# Fitting a nanobody to the helices of a sigma factor

How can a protein grip a surface that is partly oily and partly charged? Nonpolar side chains gain from being covered, while charged ones pay for leaving water unless they find a partner. Our target, a Sigma-70 family RNA polymerase sigma factor from Flavobacteriaceae, poses this problem with helices that place isoleucines and tyrosines beside acidic residues.

Target sequence: MSREKSLLEQIQSGDQRVIEEVYILYKKDFVAYASRFSVNDEDVVDIYQDSIIVLYENIISGKLVSLTSSLKTYLFAIGKYKIYNSLKIKATTKERFSDYEFLFKEDNEEDFLLKEENIEKVQKGYQGLGTRCQEVLKMFYYENLSIEEIKNRLNYTSKDVVKSQKSRCIKQLKEIVLKLR

Starting nanobody: QVQLVESGGGLVQAGGSLRLSCAASGRTFILYAMGWFRQAQGKEREFVATIKRFDGRTYYTNSVKGRFTISRDDATNTVYLQMNSLKPEDTAIYYCAAGYRRSGGSLSDPAVYDYWGQGTQVTVSS

Predicted structure:
């Protein structure tokens, strides 16, 4: 908790060795999170390493000055983008196709929101969403719950209602992000 | 911003050994994959070996497997290439390289490396 803010501050001060501590700290959680997707083990480790590099560079370059959420949340947002992009390429042949069918929609609002360059703006825009939207997006993108699990946890009447709510929430978030400079 | 300086090249007889070093400078360098490439006279630059930062995974071209070993020392920002059982065919200018794996490109592809050293000559006599 306060350790995470200390790690950010140490990296900001230029302590390169701290990034190794961050790498070790979250690797197991990321690999466990990624196990819900059809991504082979070597690709998962590569995505994690790339995400750590992006995190470090954003801190050092000044793109990330302070966190509105945890360091883990920011790192996993980078990693989620890379996982989803990898799955978009593979989705036509994977057994979990129904969970990822949203990747084939021509409307790429989610692609826009998942890009590295928008991660900070998305985090800021998320705070401006209503509570229900925050819950749905957190459960789907951060907690990696399936549409069925979200339906059951939030007592929606059907999976289609959850999908419609998520779509509206994503649209609202994109609108907020586009207004940020 | 990143500078790479190779050393350790020279003349050696076939069957001999040589260790190349690549000293790196720059704040973000320690996060890059490091590789060795070589270019024989009249030929295209070819991949030799690469090593990743965090888990130390290594990859080698087939012609050097079992003979060459890449390693890195993150405390000194130095990459090494231990070359054993050298053959005349190993004669080349050896280049150190550093880069990201941000594209869909392979670490054996020189296009994915952003920084290059000036090279060090290795000559293996028969």

Every structure and outcome here is computed, and none has been confirmed by experiment. Numbering runs sequentially along each chain, without an antibody numbering scheme, and CDR1 to CDR3 are the nanobody's binding loops. Each step changes the template, the best nanobody so far.

## Step 1: L31N, F54M and R102K

What do L31N, F54M and R102K together do to binding?

Prediction: They impair it. In the template, L31 in CDR1 rests against target I19, I53 and Y56, while F54 in CDR2 lies against target Y23, Q49 and I52. R102 in CDR3 has no steady partner. The variant has no reliable placement. Weaker nonpolar packing is a plausible cause, but no single change can be blamed.

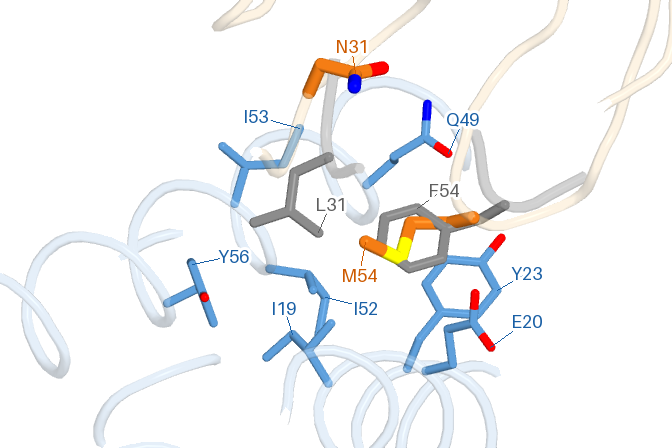
F54M and L31N near target I19, Y23, I52, I53 and Y56, with old side chains gray, new ones orange and target residues blue. The close-ups each come from a single predicted structure, whose polar contacts are dashed; some don't hold up in repeat predictions, and the text doesn't count them.

## Step 2: L31W, Y32H and D55R

Is binding impaired by L31W, Y32H and D55R?

Prediction: Yes, severely, and no dependable pose emerges. The template's D55, in CDR2, hydrogen-bonds to target Q49, while Y32 in CDR1 makes no lasting contact. Reversing the charge at 55 or crowding position 31 could each be responsible.

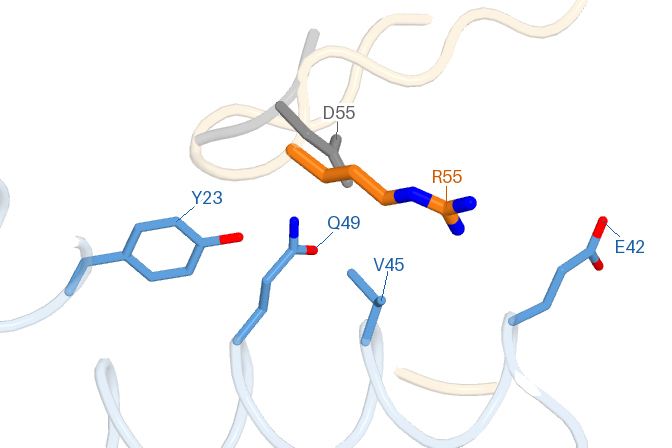
D55R with target Y23, E42, V45 and Q49.

## Step 3: D55Q

What is the expected effect of D55Q on binding?

Prediction: It should diminish binding. Glutamine can form hydrogen bonds, yet the complex becomes uncertain. Aspartate's short reach or negative charge may be what suits the spot beside target Q49.

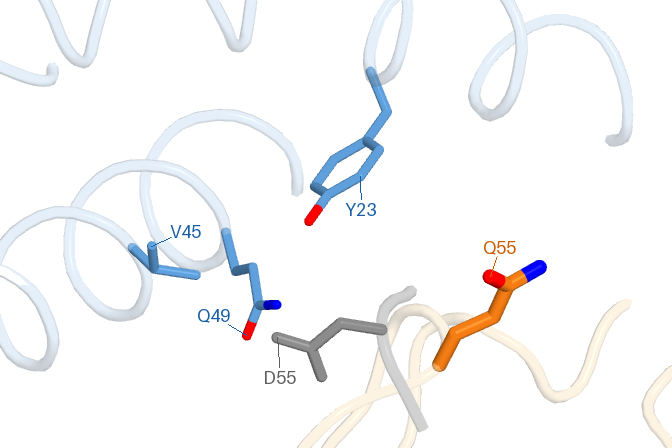
D55Q with target Y23, V45 and Q49.

## Step 4: F54G

How does F54G affect binding?

Prediction: Negatively. Glycine removes the ring that lies against target Y23, Q49 and I52, and the nanobody finds no convincing pose. That ring probably serves as an anchor.

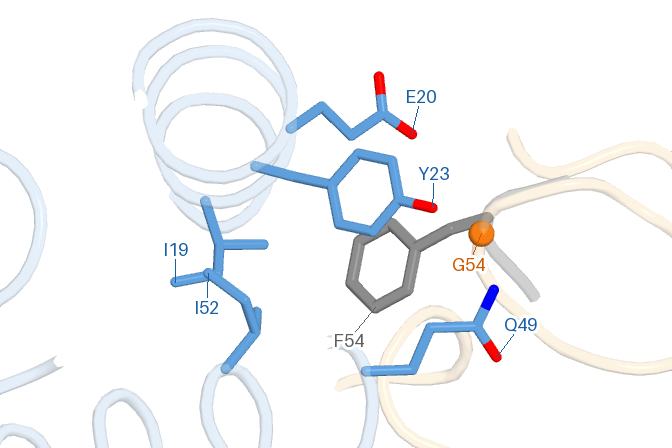
F54G laid onto the template's pose, with target I19, Y23, Q49 and I52.

## Step 5: F54H

What does F54H do to binding?

Prediction: It impairs it, again leaving the placement unresolved. Histidine keeps a ring but is smaller and more polar, which suggests that the patch around target I52 favors a full hydrocarbon face.

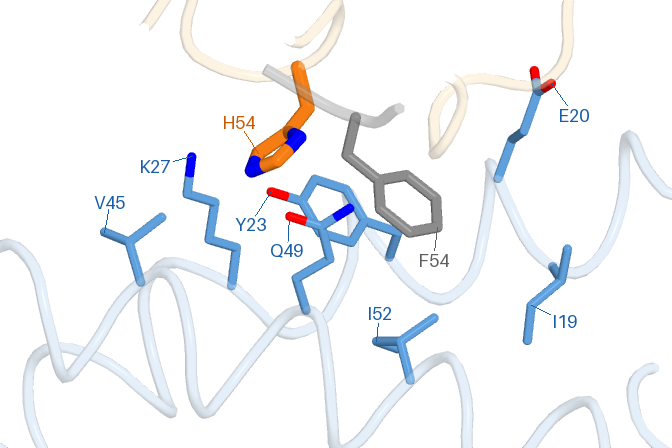
F54H with target I19, Y23, Q49 and I52.

## Step 6: R101H

Is binding impaired by R101H?

Prediction: No, it is roughly preserved. R101 in CDR3 only grazes target D50, and histidine brushes D50 and I53. An opposite charge nearby seems to add little without a steady contact. The template stays.

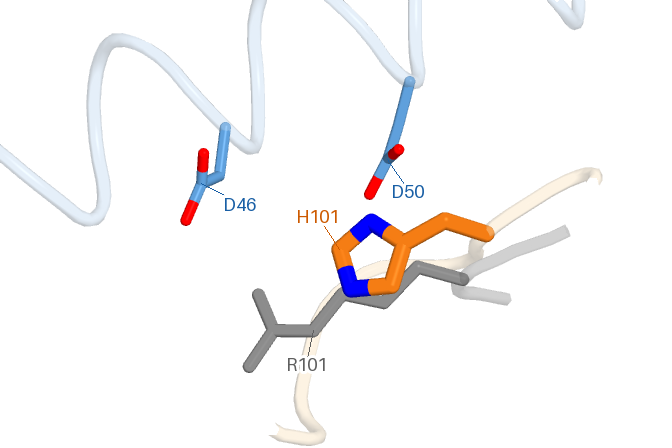
R101H with target D46 and D50.

## Step 7: R101Y

What effect should we expect from R101Y?

Prediction: Essentially none. Tyrosine also just skims target D50. With three different side chains faring alike, position 101 looks peripheral, and the template keeps its arginine.

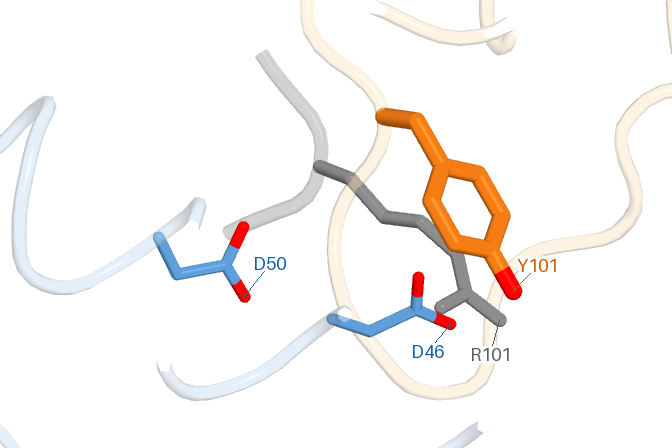
R101Y with target D46 and D50.

## Step 8: T28H, G105P and S108Y

What is the joint effect of T28H, G105P and S108Y on binding?

Prediction: Positive, and all three enter the template. In CDR1, T28 hardly reaches target Y56, whereas H28 packs against it and hydrogen-bonds to both Y56 and target Q16. Nanobody I30 also gains packing on target R17, and S103 on target D46.

Positions 105 and 108 in CDR3 have no steady contact before or after, though proline may stiffen the loop. Histidine's polar ring offers a tempting explanation, but the credit belongs to the group.

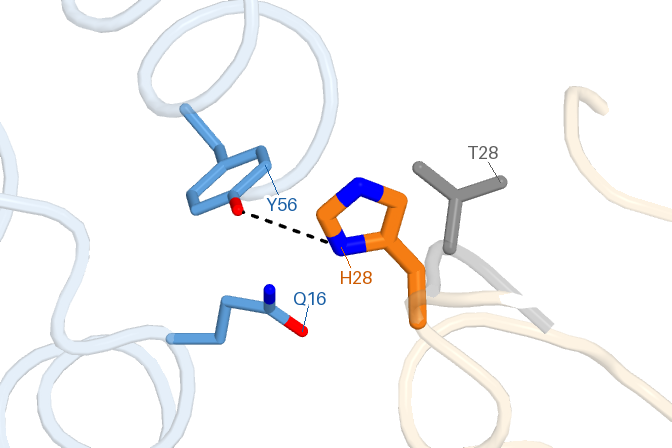
T28H with target Q16 and Y56, the old nanobody laid onto the new pose.

## Step 9: Y59I

How does Y59I affect binding?

Prediction: It improves it, so I59 is carried forward. Y59 in CDR2 starts out hydrogen-bonded to target E42 but by now only brushes it, and isoleucine has no steady partner. Nanobody R53 gains packing on target Q49, while H28, I30 and F54 lose packing on target Y56, R17 and I53, respectively. These mixed shifts do not clearly explain the gain.

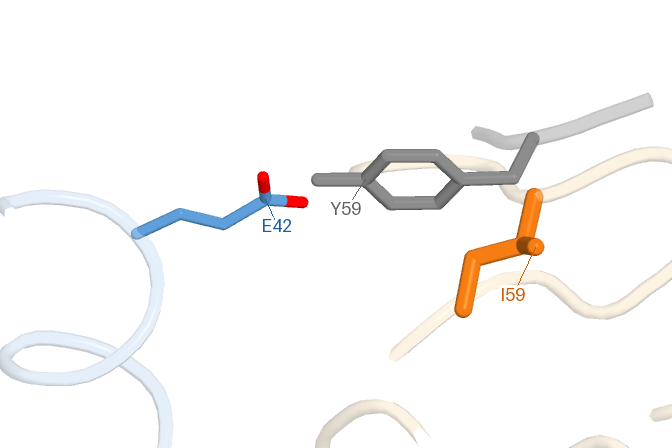
Y59I with target E42.

## Step 10: D55G

Is binding impaired by D55G?

Prediction: Yes, greatly, with no trustworthy pose. Glycine removes the side chain that bonds to target Q49 and may loosen the loop. Since glutamine also falls short, the position seems to favor aspartate in particular.

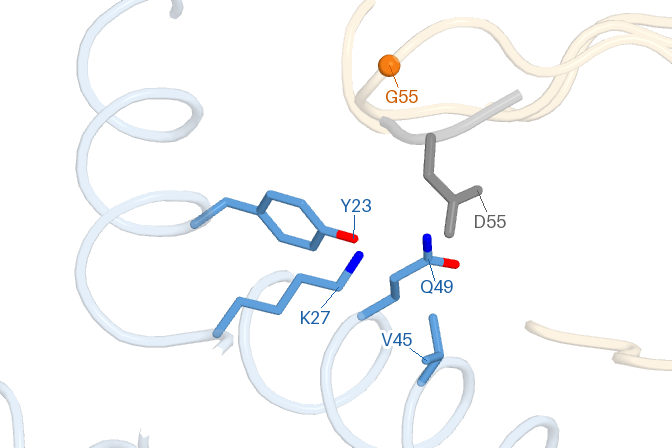
D55G with target Y23, K27, V45 and Q49.

## Step 11: R53S, R57N and S103T

What should R53S, R57N and S103T do to binding?

Prediction: They are expected to diminish it. In CDR2, R53 packs against target Q49 and I53 and bonds to Q49 through a backbone hydrogen bond; serine retains only a hydrogen bond to Q49. R57 covers target V45 and forms a salt bridge with target D46; asparagine merely grazes V45. In CDR3, S103 packs on target D46 and hydrogen-bonds to D50; threonine holds neither.

Nanobody D55 also swaps target Q49 for Y23, and H28 swaps target Q16 for Y56. The polar network appears to thin, though we cannot separate the three changes.

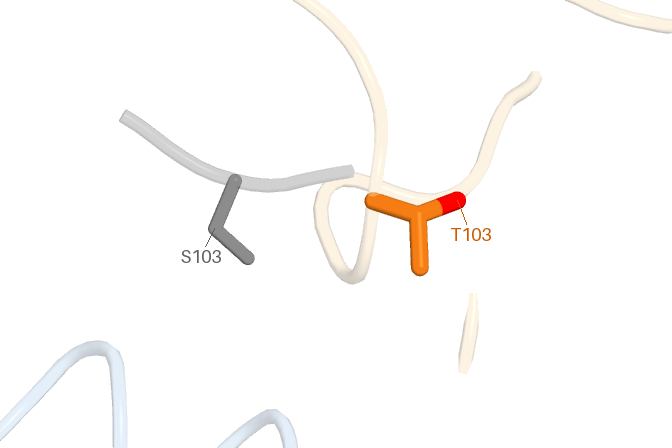
S103T, the old nanobody laid onto the new pose, with no target residue close enough to draw.

## Step 12: R57Y

In brief, what is the effect of R57Y on binding?

Prediction: Strongly negative. Tyrosine keeps neither arginine's salt bridge to target D46 nor its packing on V45. Nanobody S103 loses its packing on D46 and its backbone hydrogen bond to D50, while D55 leaves target Q49 for Y23 and K27. As with asparagine, a neutral residue here accompanies a rearranged interface, suggesting that arginine's charge and reach hold CDR2 in register.

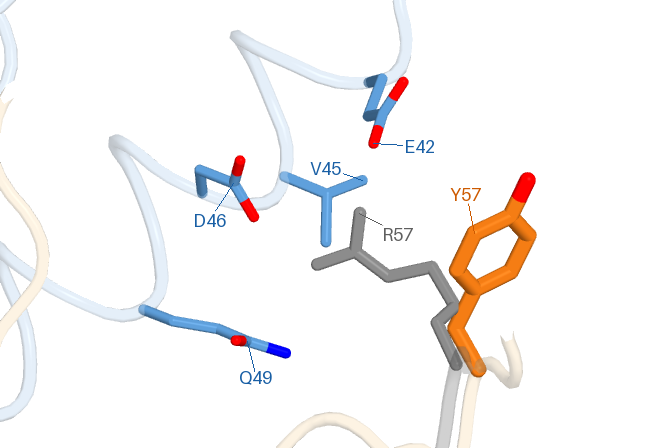
R57Y with target E42, V45, D46 and Q49.

## Step 13: F54Y

What does F54Y do to binding?

Prediction: It impairs it badly, and no credible pose remains. Only a hydroxyl is added to the ring that meets target Y23, Q49 and I52, but it may be crowded or buried without a partner. Together with glycine and histidine, this points to a close, nonpolar fit.

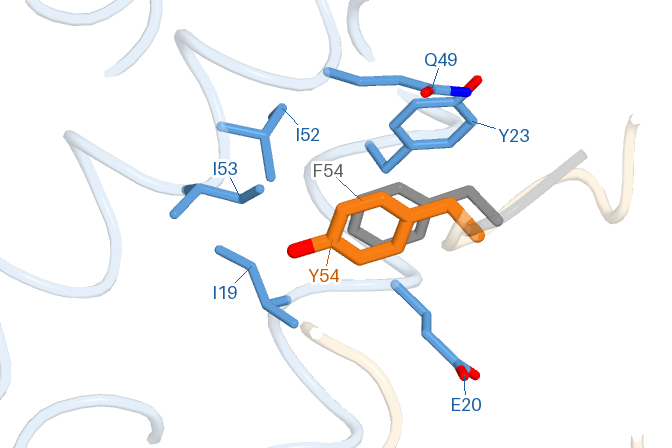
F54Y with target I19, Y23, Q49, I52 and I53.

## Step 14: L31E

Is binding impaired by L31E?

Prediction: Yes, sharply, and the placement becomes uncertain. Leucine rests on target I53 and Y56, so glutamate would bring a charge onto nonpolar surface, near the like charge of target E57. The earlier asparagine and tryptophan variants, though confounded, also fit a preference for moderate size and nonpolar character.

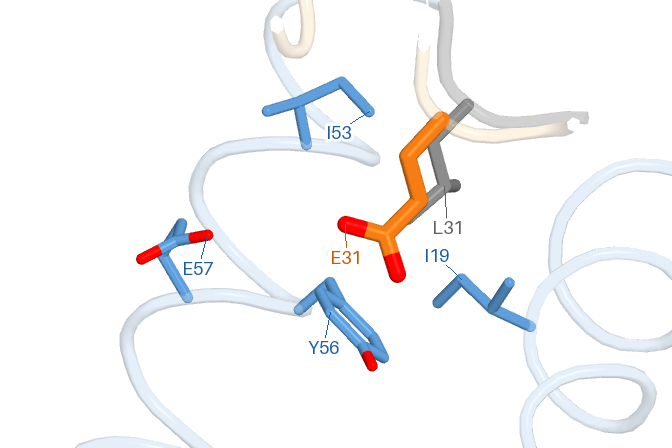
L31E laid onto the template's pose, with target I19, I53, Y56 and E57.

## Step 15: F29M

What is the expected effect of F29M on binding?

Prediction: It should enhance binding, and M29 joins the template. Neither side chain at this CDR1 position steadily touches the target. However, nanobody R27 gains a salt bridge to target E57, and F54 adds packing on target I19 and I53. Meanwhile H28 loses packing and a hydrogen bond at target Q16, and L31 leaves I53. Methionine may act indirectly, letting the loop settle differently.

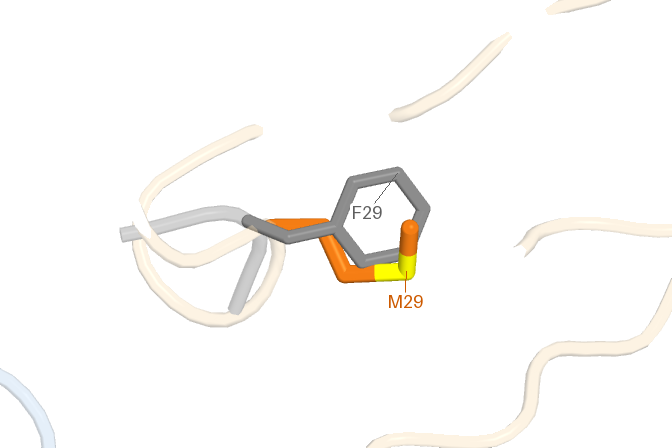
F29M, with no target residue close enough to draw.

## What this target wants from a binder

The best design carries T28H, F29M, Y59I, G105P and S108Y. It is predicted to bind far better than the start, with moderate confidence in the modelled interface.

Final nanobody: QVQLVESGGGLVQAGGSLRLSCAASGRHMILYAMGWFRQAQGKEREFVATIKRFDGRTIYTNSVKGRFTISRDDATNTVYLQMNSLKPEDTAIYYCAAGYRRSGPSLYDPAVYDYWGQGTQVTVSS

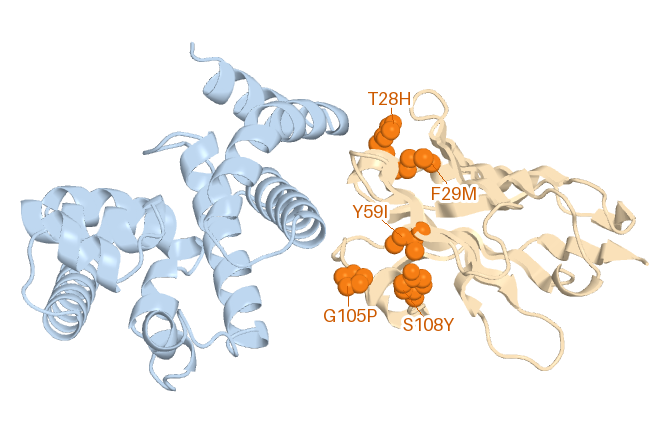
The final complex, with the target pale blue, the nanobody pale orange and side chains that differ from the start as orange spheres.

The predictions favor a nonpolar core: phenylalanine at nanobody position 54 against target I19, Y23, Q49, I52 and I53, and leucine at 31 against target Y56. Beside it, they favor aspartate at 55 for target Q49 and arginine at 57 for target E42, V45 and D46.

Other modelled contacts are not tested individually. Nanobody K52 and R27 pair with target D46 and E57, R53 and Y100 cover target I53, S103 bonds to target Q49 and D50, and H28 reaches target Q16 and R17.

The predictions argue against shrinking position 54 or making it more polar, placing an acid at 31, or giving up D55 or R57. Position 101 looks tolerant, and positions with little direct contact, such as 29 and 59, are worth exploring once the core is in place.